A lysine on one strand of the target sat among the antibody's loops, its charged tip facing a glutamate from the heavy chain. The target was the tRNA-binding domain of methionine--tRNA ligase from Enterococcus faecalis, and the binder was an antibody Fv with heavy (VH) and light (VL) variable domains. All structures and binding changes here came from computer modelling, not measurement.

Target: DFDKVELKVAEVIDCKKVKGADKLLQFRLDAGDENHRQILSGIAEFYPDPAALIGKKVVIVANLKPRKMRGQISQGMILSAESPEGKLQIVEAPKEMPNGAGIA

Starting design: VH: EVQLVESGGGLVQPGGSLRLSCAASGFTFSDNIMHWVRQAPGKGLEWVSAIDEDGSDTYYADSVKGRFTISRDNSKNTLYLQMNSLRAEDTAVYYCAREYVNPKRRRMFIDVWGQGTLVTVSS VL: DIQMTQSPSSLSASVGDRVTITCQASQDIYTFLNWYQQKPGKAPKLLIYDASKLQTGVPSRFSGSGSGTDFTFTISSLQPEDIATYYCQQDLIFPFTFGQGTKVEIK

The predicted pose of the binder on its target:
């Protein structure tokens, strides 16, 4: 059996490029948990100013097994939409939605 | 019971080589990132190397990069450290350590250590 | 690399005393901070993970707090069996790094 995918609203608290891994962004997220999460995402080329993402509400896969990426822990996945032409944008939730809200 | 047992330590001259082994039991070895951590006599702990679950990614402290090689054999539940071009400053107790995955808290942390094996590099 | 600075390097306290050890990271490590106890001649033992979470089987007199760069480890009532060296360790990014250790003794 596959585990059910849990989607949650999370707020970007901080976002920066990963030194030595020019395609990775490091996200610090408030997903309504006791502590903030770190998620690594390979979308740096589409967001040359990562600080512009701070404060946005994003959608994460919240129940993934943690893994290491380039020696750092990643505690989920940030959902993105990609066009057929290869343009990518992060999926955003309404800004009024509370952190940790579930998505059906 | 989770157990890690290191072996292969001993006395070696500078420039020599040793291969350390760590036998794992009581858990699914292939599910865990494994580490080597060392402690020179009377000193603190120093991280040496890590290897991911299937062995495809390896990581090294700058002090050992190019001289040490971490590997694993998941069919034998064994972690290895090949140490070449040994120096006096490599003298230490070498610990094998498991990085546990807590799925509820989505956290990974070293939770179990072996008892260590002593490597002495001396003329 | 993330440098971990631990203080004090040693301390003496009486049985029943509250003991506090601090650890400072050279950059923000969120709550990716563990505390280990090492008795002479033994391997380190995990006490606290994720800055404040008590490992299974560890007595409740041990606790941790903090986030970001400043972390505190506390023994609420020191016991004779708590004589050991204590280490903080960050596990946000490789290389994992440890504080220099704090040796705790009974006076």
């Amino acid at each position: 059996d596959f585990d059910k995918v849990e989607l949650k609203v999370a707020e970007v608290i901080d976002c920066k490029k990963v030194k030595g891994a020019d395609k990775l962004l490091q996200f610090r997220l408030d997903a309504g948990d006791e502590n903030h999460r770190q998620i690594l995402s390979g979308i740096a080329e589409f967001y040359p100013d990562p600080a512009a993402l701070i404060g946005k509400k994003v959608v994460i896969v919240a129940n993934l097994k943690p893994r290491k990426m380039r020696g750092q822990i990643s505690q989920g996945m940030i959902l993105s939409a990609e066009s057929p032409e290869g343009k990518l944008q992060i999926v955003e939730a309404p800004k009024e939605m509370p952190n940790g809200a579930g998505i059906a | 019971e989770v157990q890690l047992v290191e072996s292969g330590g001993g006395l070696v001259q500078p420039g020599g080589s040793l291969r350390l082994s760590c036998a794992a039991s009581g858990f699914t070895f292939s599910d865990n990132i494994m580490h080597w951590v060392r402690q020179a006599p009377g000193k603190g702990l120093e991280w040496v190397s890590a290897i991911d679950e299937d062995g495809s990614d390896t990581y090294y402290a700058d002090s050992v990069k190019g001289r040490f090689t971490i590997s694993r054999d998941n069919s034998k539940n064994t972690l290895y450290l090949q140490m070449n071009s040994l120096r006096a400053e490599d003298t230490a107790v070498y610990y094998c350590a498991r990085e546990y995955v807590n799925p509820k808290r989505r956290r990974m942390f070293i939770d179990v250590w072996g008892q260590g094996t002593l490597v002495t590099v001396s003329s | 690399d993330i440098q971990m600075t631990q203080s004090p390097s040693s301390l003496s306290a009486s049985v029943g005393d509250r003991v506090t050890i601090t650890c400072q990271a050279s950059q923000d490590i969120y709550t990716f901070l563990n505390w280990y106890q090492q008795k002479p001649g033994k391997a380190p033992k995990l006490l606290i993970y994720d800055a404040s979470k008590l490992q299974t089987g560890v007595p409740s007199r041990f606790s941790g707090s903090g986030s970001g760069t400043d972390f505190t480890f506390t023994i609420s009532s020191l016991q004779p069996e708590d004589i050991a060296t204590y280490y903080c360790q960050q596990d946000l990014i490789f290389p994992f790094t440890f504080g220099q250790g704090t040796k705790v003794e009974i006076k």

Numbering runs sequentially along each chain, not by an antibody scheme. The lysine was target Lys68, paired with VH Glu99 and flanked by VH Ile33 and Met108. Nearby, VL Asp28 formed a salt bridge with target Arg28.

## Mutant 1: VL D91V and L92Q

The VL D91V and L92Q mutant was expected to bind far more weakly than the running best, then the starting design. In CDR-L3, Asp91 had grazed target Lys68, and Leu92 had brushed target Gln38 and Gly71 to Ile73. The mutant could not be placed reliably. Removing a negative charge near the lysine may have hurt, but neither swap was isolated.

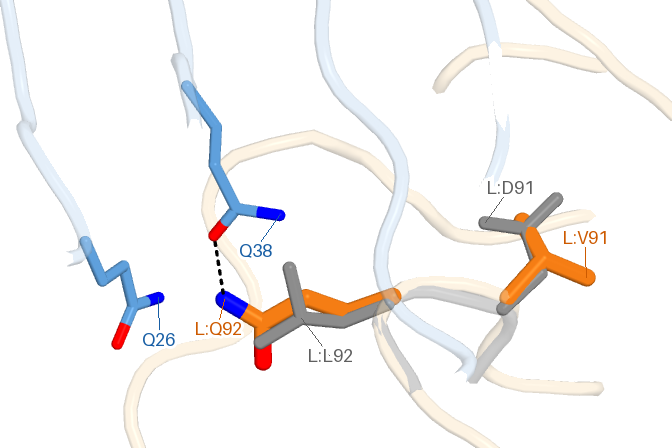
VL L92Q and D91V are shown with target Gln26 and Gln38, with old side chains gray, new ones orange and target residues blue. Dashes in these pictures mark polar contacts in a single prediction; the text goes by what most predictions agree on, which may be fewer bonds.

## Mutant 2: VH R106T and VL D28W

In silico, VH R106T with VL D28W sent affinity far below the running best. Arg106, though close to the like-charged target Arg37, had hydrogen-bonded to the backbone of target Ala62, and Asp28 had paired with target Arg28. No dependable complex emerged, perhaps because threonine lacks the reach and tryptophan the charge.

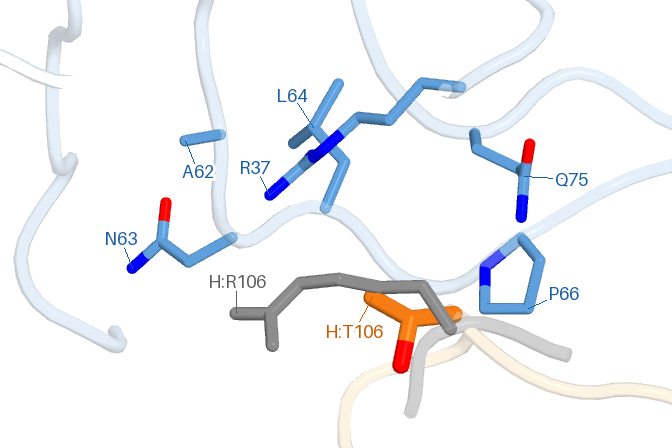
VH R106T is overlaid on the earlier design's pose, near target Arg37, Ala62 and Gln75.

## Mutant 3: VH D31W and VL F96W

Benchmarked against the running best, VH D31W with VL F96W ranked far lower for predicted binding. Asp31 had only skimmed target Lys65, and Phe96 target Lys68. The mutant's placement was uncertain, and those faint contacts do not explain the loss, although two bulky indoles may have been hard to accommodate.

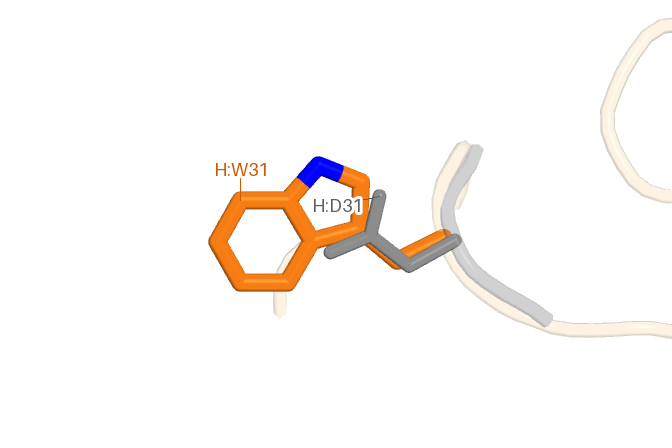
VH D31W is overlaid on the earlier design's pose, with no target residue close enough to draw.

## Mutant 4: VL Y30M and F96Y

The VL Y30M and F96Y mutant was predicted to bind more strongly than the running best. In CDR-L1, flexible Met30 kept the tyrosine's contact with target Arg28 and also reached target Gln38. Tyr96 turned a glancing contact with target Lys68 into a hydrogen bond, as its added hydroxyl can accept one from lysine. Either could have helped, and both were carried forward.

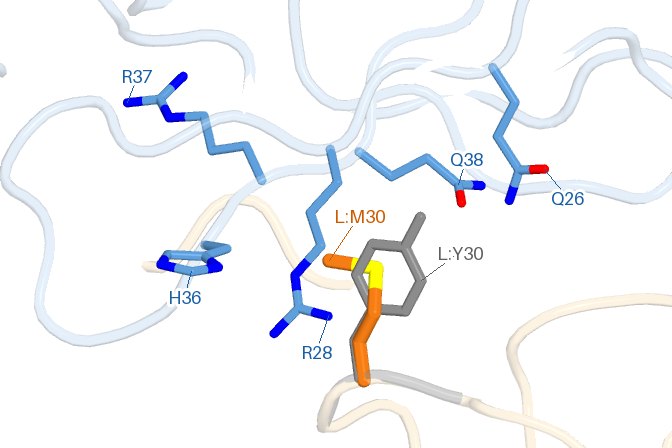
VL Y30M is shown with target Arg28, His36 and Gln38.

## Mutant 5: VH R107E and VL D28E

With VH R107E and VL D28E, computed affinity declined steeply relative to the running best. Arg107 had lightly touched target Pro66, Ile73 and Gln75, while Asp28 had bridged to target Arg28. The model found no convincing arrangement. One swap reversed a charge and the other lengthened an acid, and either might have disturbed the fit.

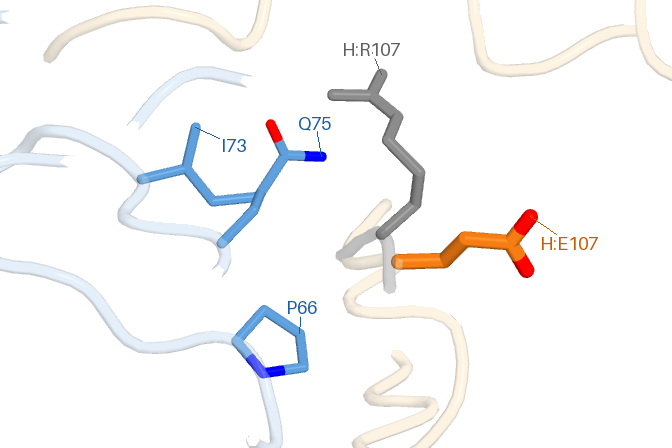
VH R107E is overlaid on the earlier design's pose, near target Pro66, Ile73 and Gln75.

## Mutant 6: VL I93L and Y96R

VL I93L with Y96R ranked far below the running best for modelled binding. Ile93 had rested against target Gln72, and Tyr96 had hydrogen-bonded to target Lys68. No trustworthy structure resulted. Replacing the lysine's partner with another positive charge was the likelier problem, though the leucine could not be cleared.

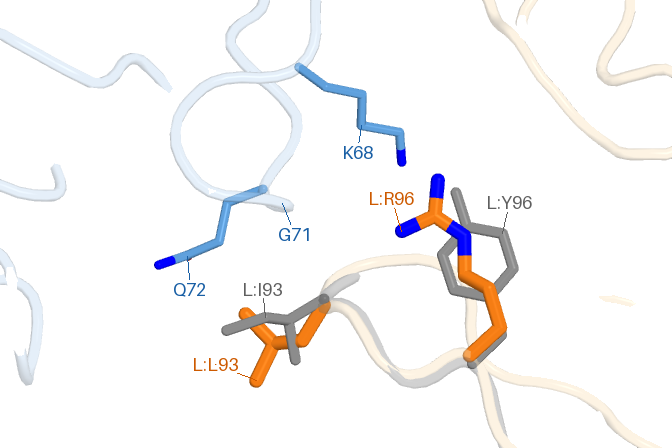
VL I93L and Y96R are overlaid on the earlier design's pose, near target Lys68, Gly71 and Gln72.

## Mutant 7: VH I33D and VL L92Q

The VH I33D and VL L92Q mutant was expected to bind more tightly than the running best. In CDR-H1, Ile33 had merely leaned on target Lys68, whereas Asp33 formed a salt bridge with it. Gln92 replaced leucine's faint contacts with a hydrogen bond to target Gln38, amide meeting amide. Elsewhere, VH Glu53 gained a salt bridge to target Lys65.

Both swaps were kept, with the credit unresolved. Because L92Q was tolerated here, D91V became the stronger suspect in the first mutant, although the backgrounds differed.

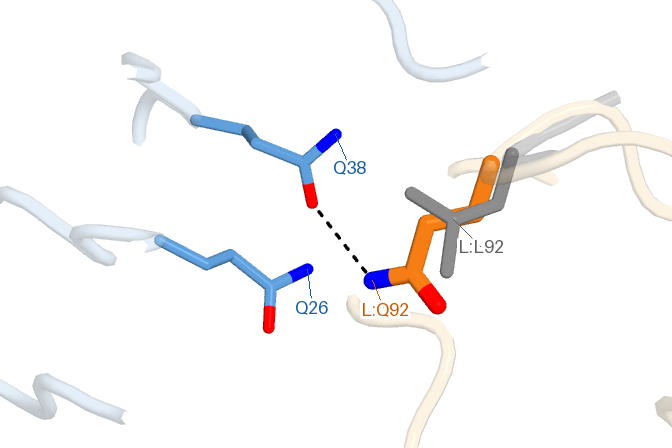
VL L92Q is shown with target Gln26 and Gln38.

## Mutant 8: VH R106F and VL Y96V

In silico, VH R106F with VL Y96V lowered affinity relative to the running best. Phe106 lay against target Arg37, Ala62 and Asn63 and kept the backbone hydrogen bond to target Gln75, but lost arginine's bond to the Ala62 backbone. Val96 had no stable target contact, leaving Lys68 without the tyrosine. The added packing apparently did not make up for the lost hydrogen bonds.

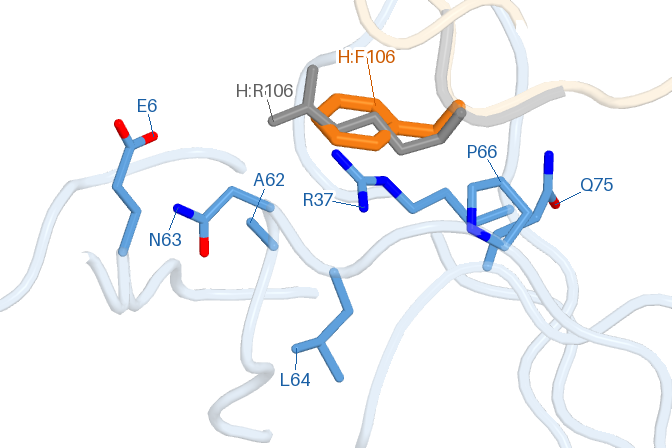
VH R106F is shown with target Arg37, Ala62, Asn63 and Gln75.

## Mutant 9: VH Y59F

Set against the running best, VH Y59F ranked about equally for predicted binding. Tyr59 in CDR-H2 had lain against target Gly71, which Phe59 only grazed. The hydroxyl therefore seemed to matter little at this stage, and tyrosine stayed.

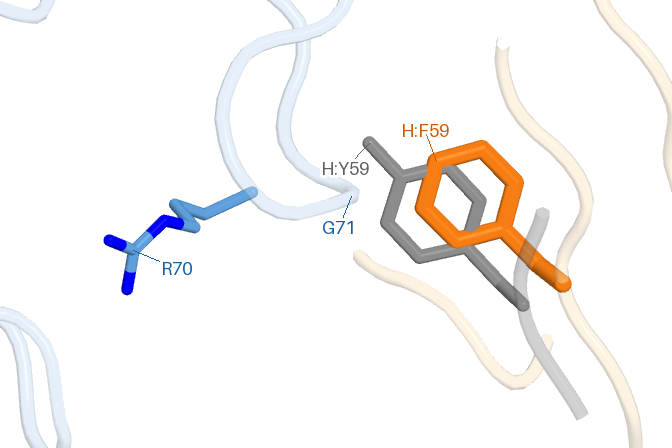
VH Y59F is shown with target Arg70 and Gly71.

## Mutant 10: VH Y59R and VL Y96S

The VH Y59R and VL Y96S mutant was predicted to bind much more weakly than the running best. The tyrosines had covered target Gly71 and hydrogen-bonded to target Lys68, respectively, and without them the docking was unreliable. Arg59 brought positive charge toward a basic patch, and serine's hydroxyl probably could not reach as far as tyrosine's.

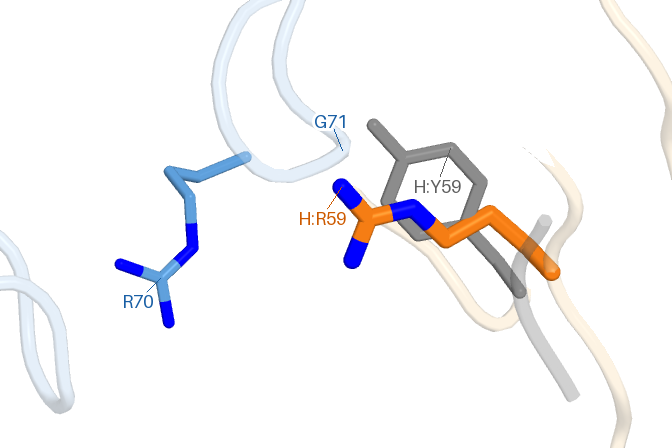
VH Y59R is shown with target Arg70 and Gly71.

## Mutant 11: VH R105T

With VH R105T, computed affinity improved over the running best. Arg105 in CDR-H3 had scarcely met target Glu34. Thr105 settled against target Asp33 and made a backbone hydrogen bond to target Gln75, while VH Lys104 gained one to target Arg37. Some packing was lost, including that of VH Val101 on target Lys65. The smaller, uncharged residue may have let the loop sit better, and this isolated swap was carried forward.

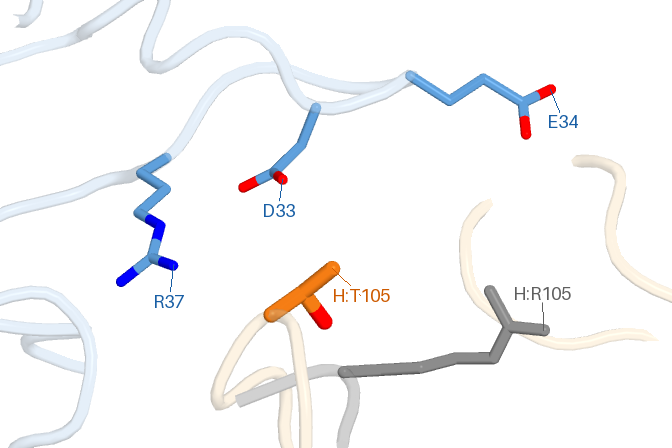
VH R105T is shown with target Asp33, Glu34 and Arg37.

## Mutant 12: VH P103E and VL F94I

VH P103E with VL F94I ranked level with the running best for modelled binding. Neither proline nor glutamate at 103 held a lasting target contact. Ile94, like phenylalanine, nestled against target Lys68 and Gly71 and kept the main-chain hydrogen bond to Gly71. Neighbouring contacts shifted without net benefit, and neither swap was kept.

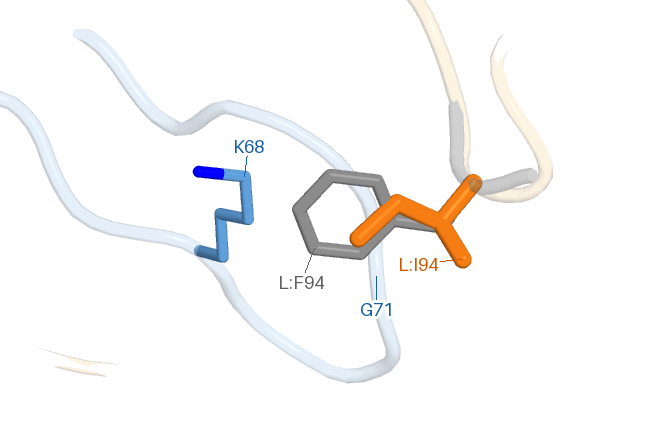
VL F94I is shown with target Lys68 and Gly71.

## Mutant 13: VL M30Q

The VL M30Q mutant was expected to bind more weakly than the running best. Met30 had spanned target Arg28 and His36. Gln30 kept Arg28 and hydrogen-bonded to target Gln38, but gave up His36. Nonpolar packing may suit this spot better, since an amide must shed water to make its new bond.

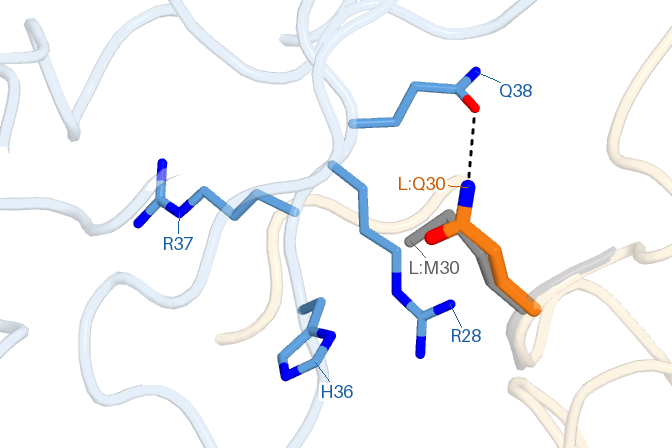
VL M30Q is shown with target Arg28, His36 and Gln38.

## Mutant 14: VH H35K

In silico, VH H35K dropped affinity far below the running best. His35 in CDR-H1 had been at the fringe of target Lys68, and its replacement put a positive charge close to that lysine. Repulsion was the natural explanation for this lone swap, and a reminder that a faint contact does not make a position free to change.

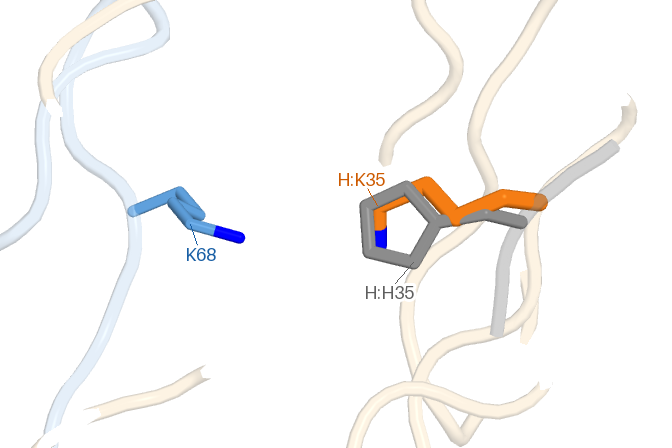
VH H35K is shown with target Lys68.

## Mutant 15: VL S52V and Y96Q

Compared with the running best, VL S52V with Y96Q ranked lower for predicted binding. In CDR-L2, Ser52 had brushed target Glu34, and Val52 only brushed Glu34 and Asn35. Gln96, though polar, lost the hydrogen bond to target Lys68. That loss probably outweighed gains elsewhere, including a salt bridge from VH Asp33 to target Lys65.

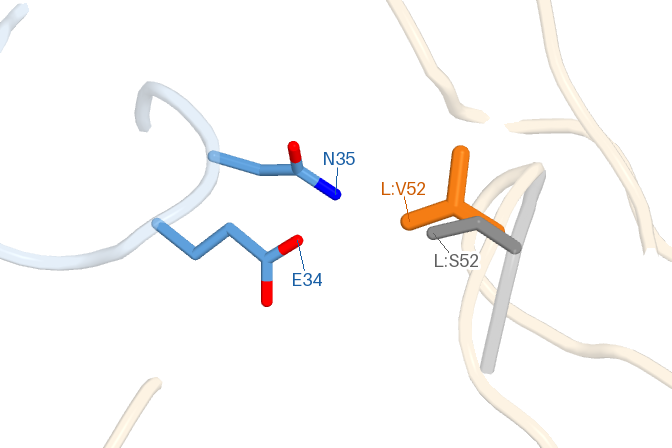
VL S52V is shown with target Glu34 and Asn35.

## Mutant 16: VL F94I

VL F94I alone was predicted to bind on par with the running best. Isoleucine again preserved the packing against target Lys68 and Gly71 and the main-chain bond to Gly71, suggesting that the aromatic ring was dispensable. Phenylalanine stayed.

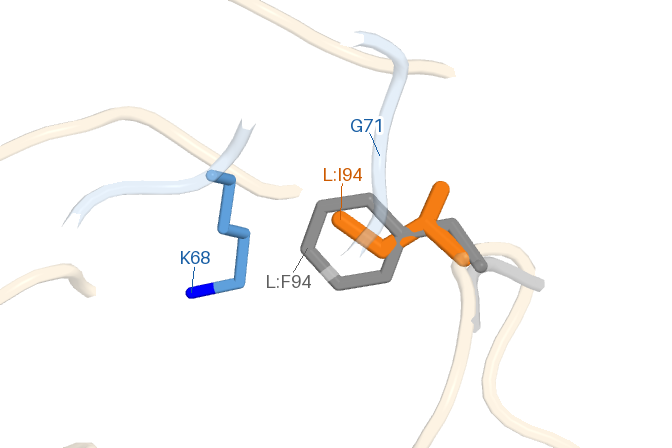
VL F94I, made alone, is shown with target Lys68 and Gly71.

## The resulting design

Mutant 11 was the overall best, carrying VH I33D and R105T with VL Y30M, L92Q and F96Y. Its modelled interface was confident, and its predicted binding was far better than the start's.

Final design: VH: EVQLVESGGGLVQPGGSLRLSCAASGFTFSDNDMHWVRQAPGKGLEWVSAIDEDGSDTYYADSVKGRFTISRDNSKNTLYLQMNSLRAEDTAVYYCAREYVNPKTRRMFIDVWGQGTLVTVSS VL: DIQMTQSPSSLSASVGDRVTITCQASQDIMTFLNWYQQKPGKAPKLLIYDASKLQTGVPSRFSGSGSGTDFTFTISSLQPEDIATYYCQQDQIFPYTFGQGTKVEIK

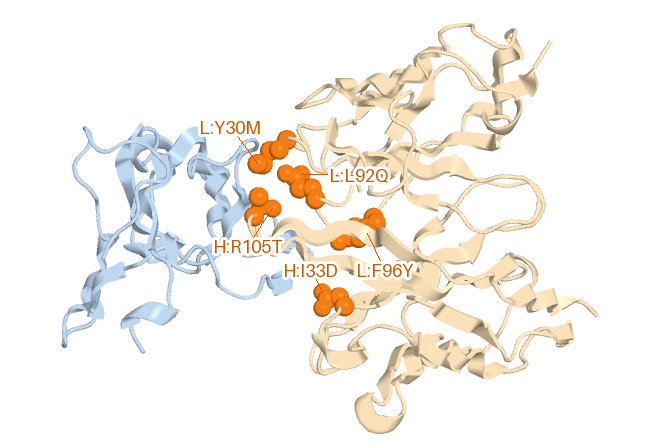
The final complex is shown with the target pale blue, the binder pale orange and side chains that differ from the start as orange spheres.

## What the target wants

Above all, the predictions favored surrounding target Lys68 with acids at VH 33 and 99 and a tyrosine at VL 96, with VH Met108 and a hydrophobic VL 94 alongside. Every mutant that replaced Tyr96 had weaker predicted binding, though each carried a second swap.

Around that centre, they favored methionine at VL 30 against target Arg28 and His36, glutamine at VL 92 facing target Gln38, and threonine at VH 105. The best design also retained an aromatic ring at VH 59 over target Gly71, VH Arg106 bonding to the target backbone, and aspartates at VH 52 and VL 28 paired with target Arg67 and Arg28.

The clearest thing to avoid was new positive charge beside target Lys68. The predictions also argued against introducing tryptophans at the positions tried or altering VL Asp28, Asp91 or VH Arg106, although those warnings rested on paired swaps.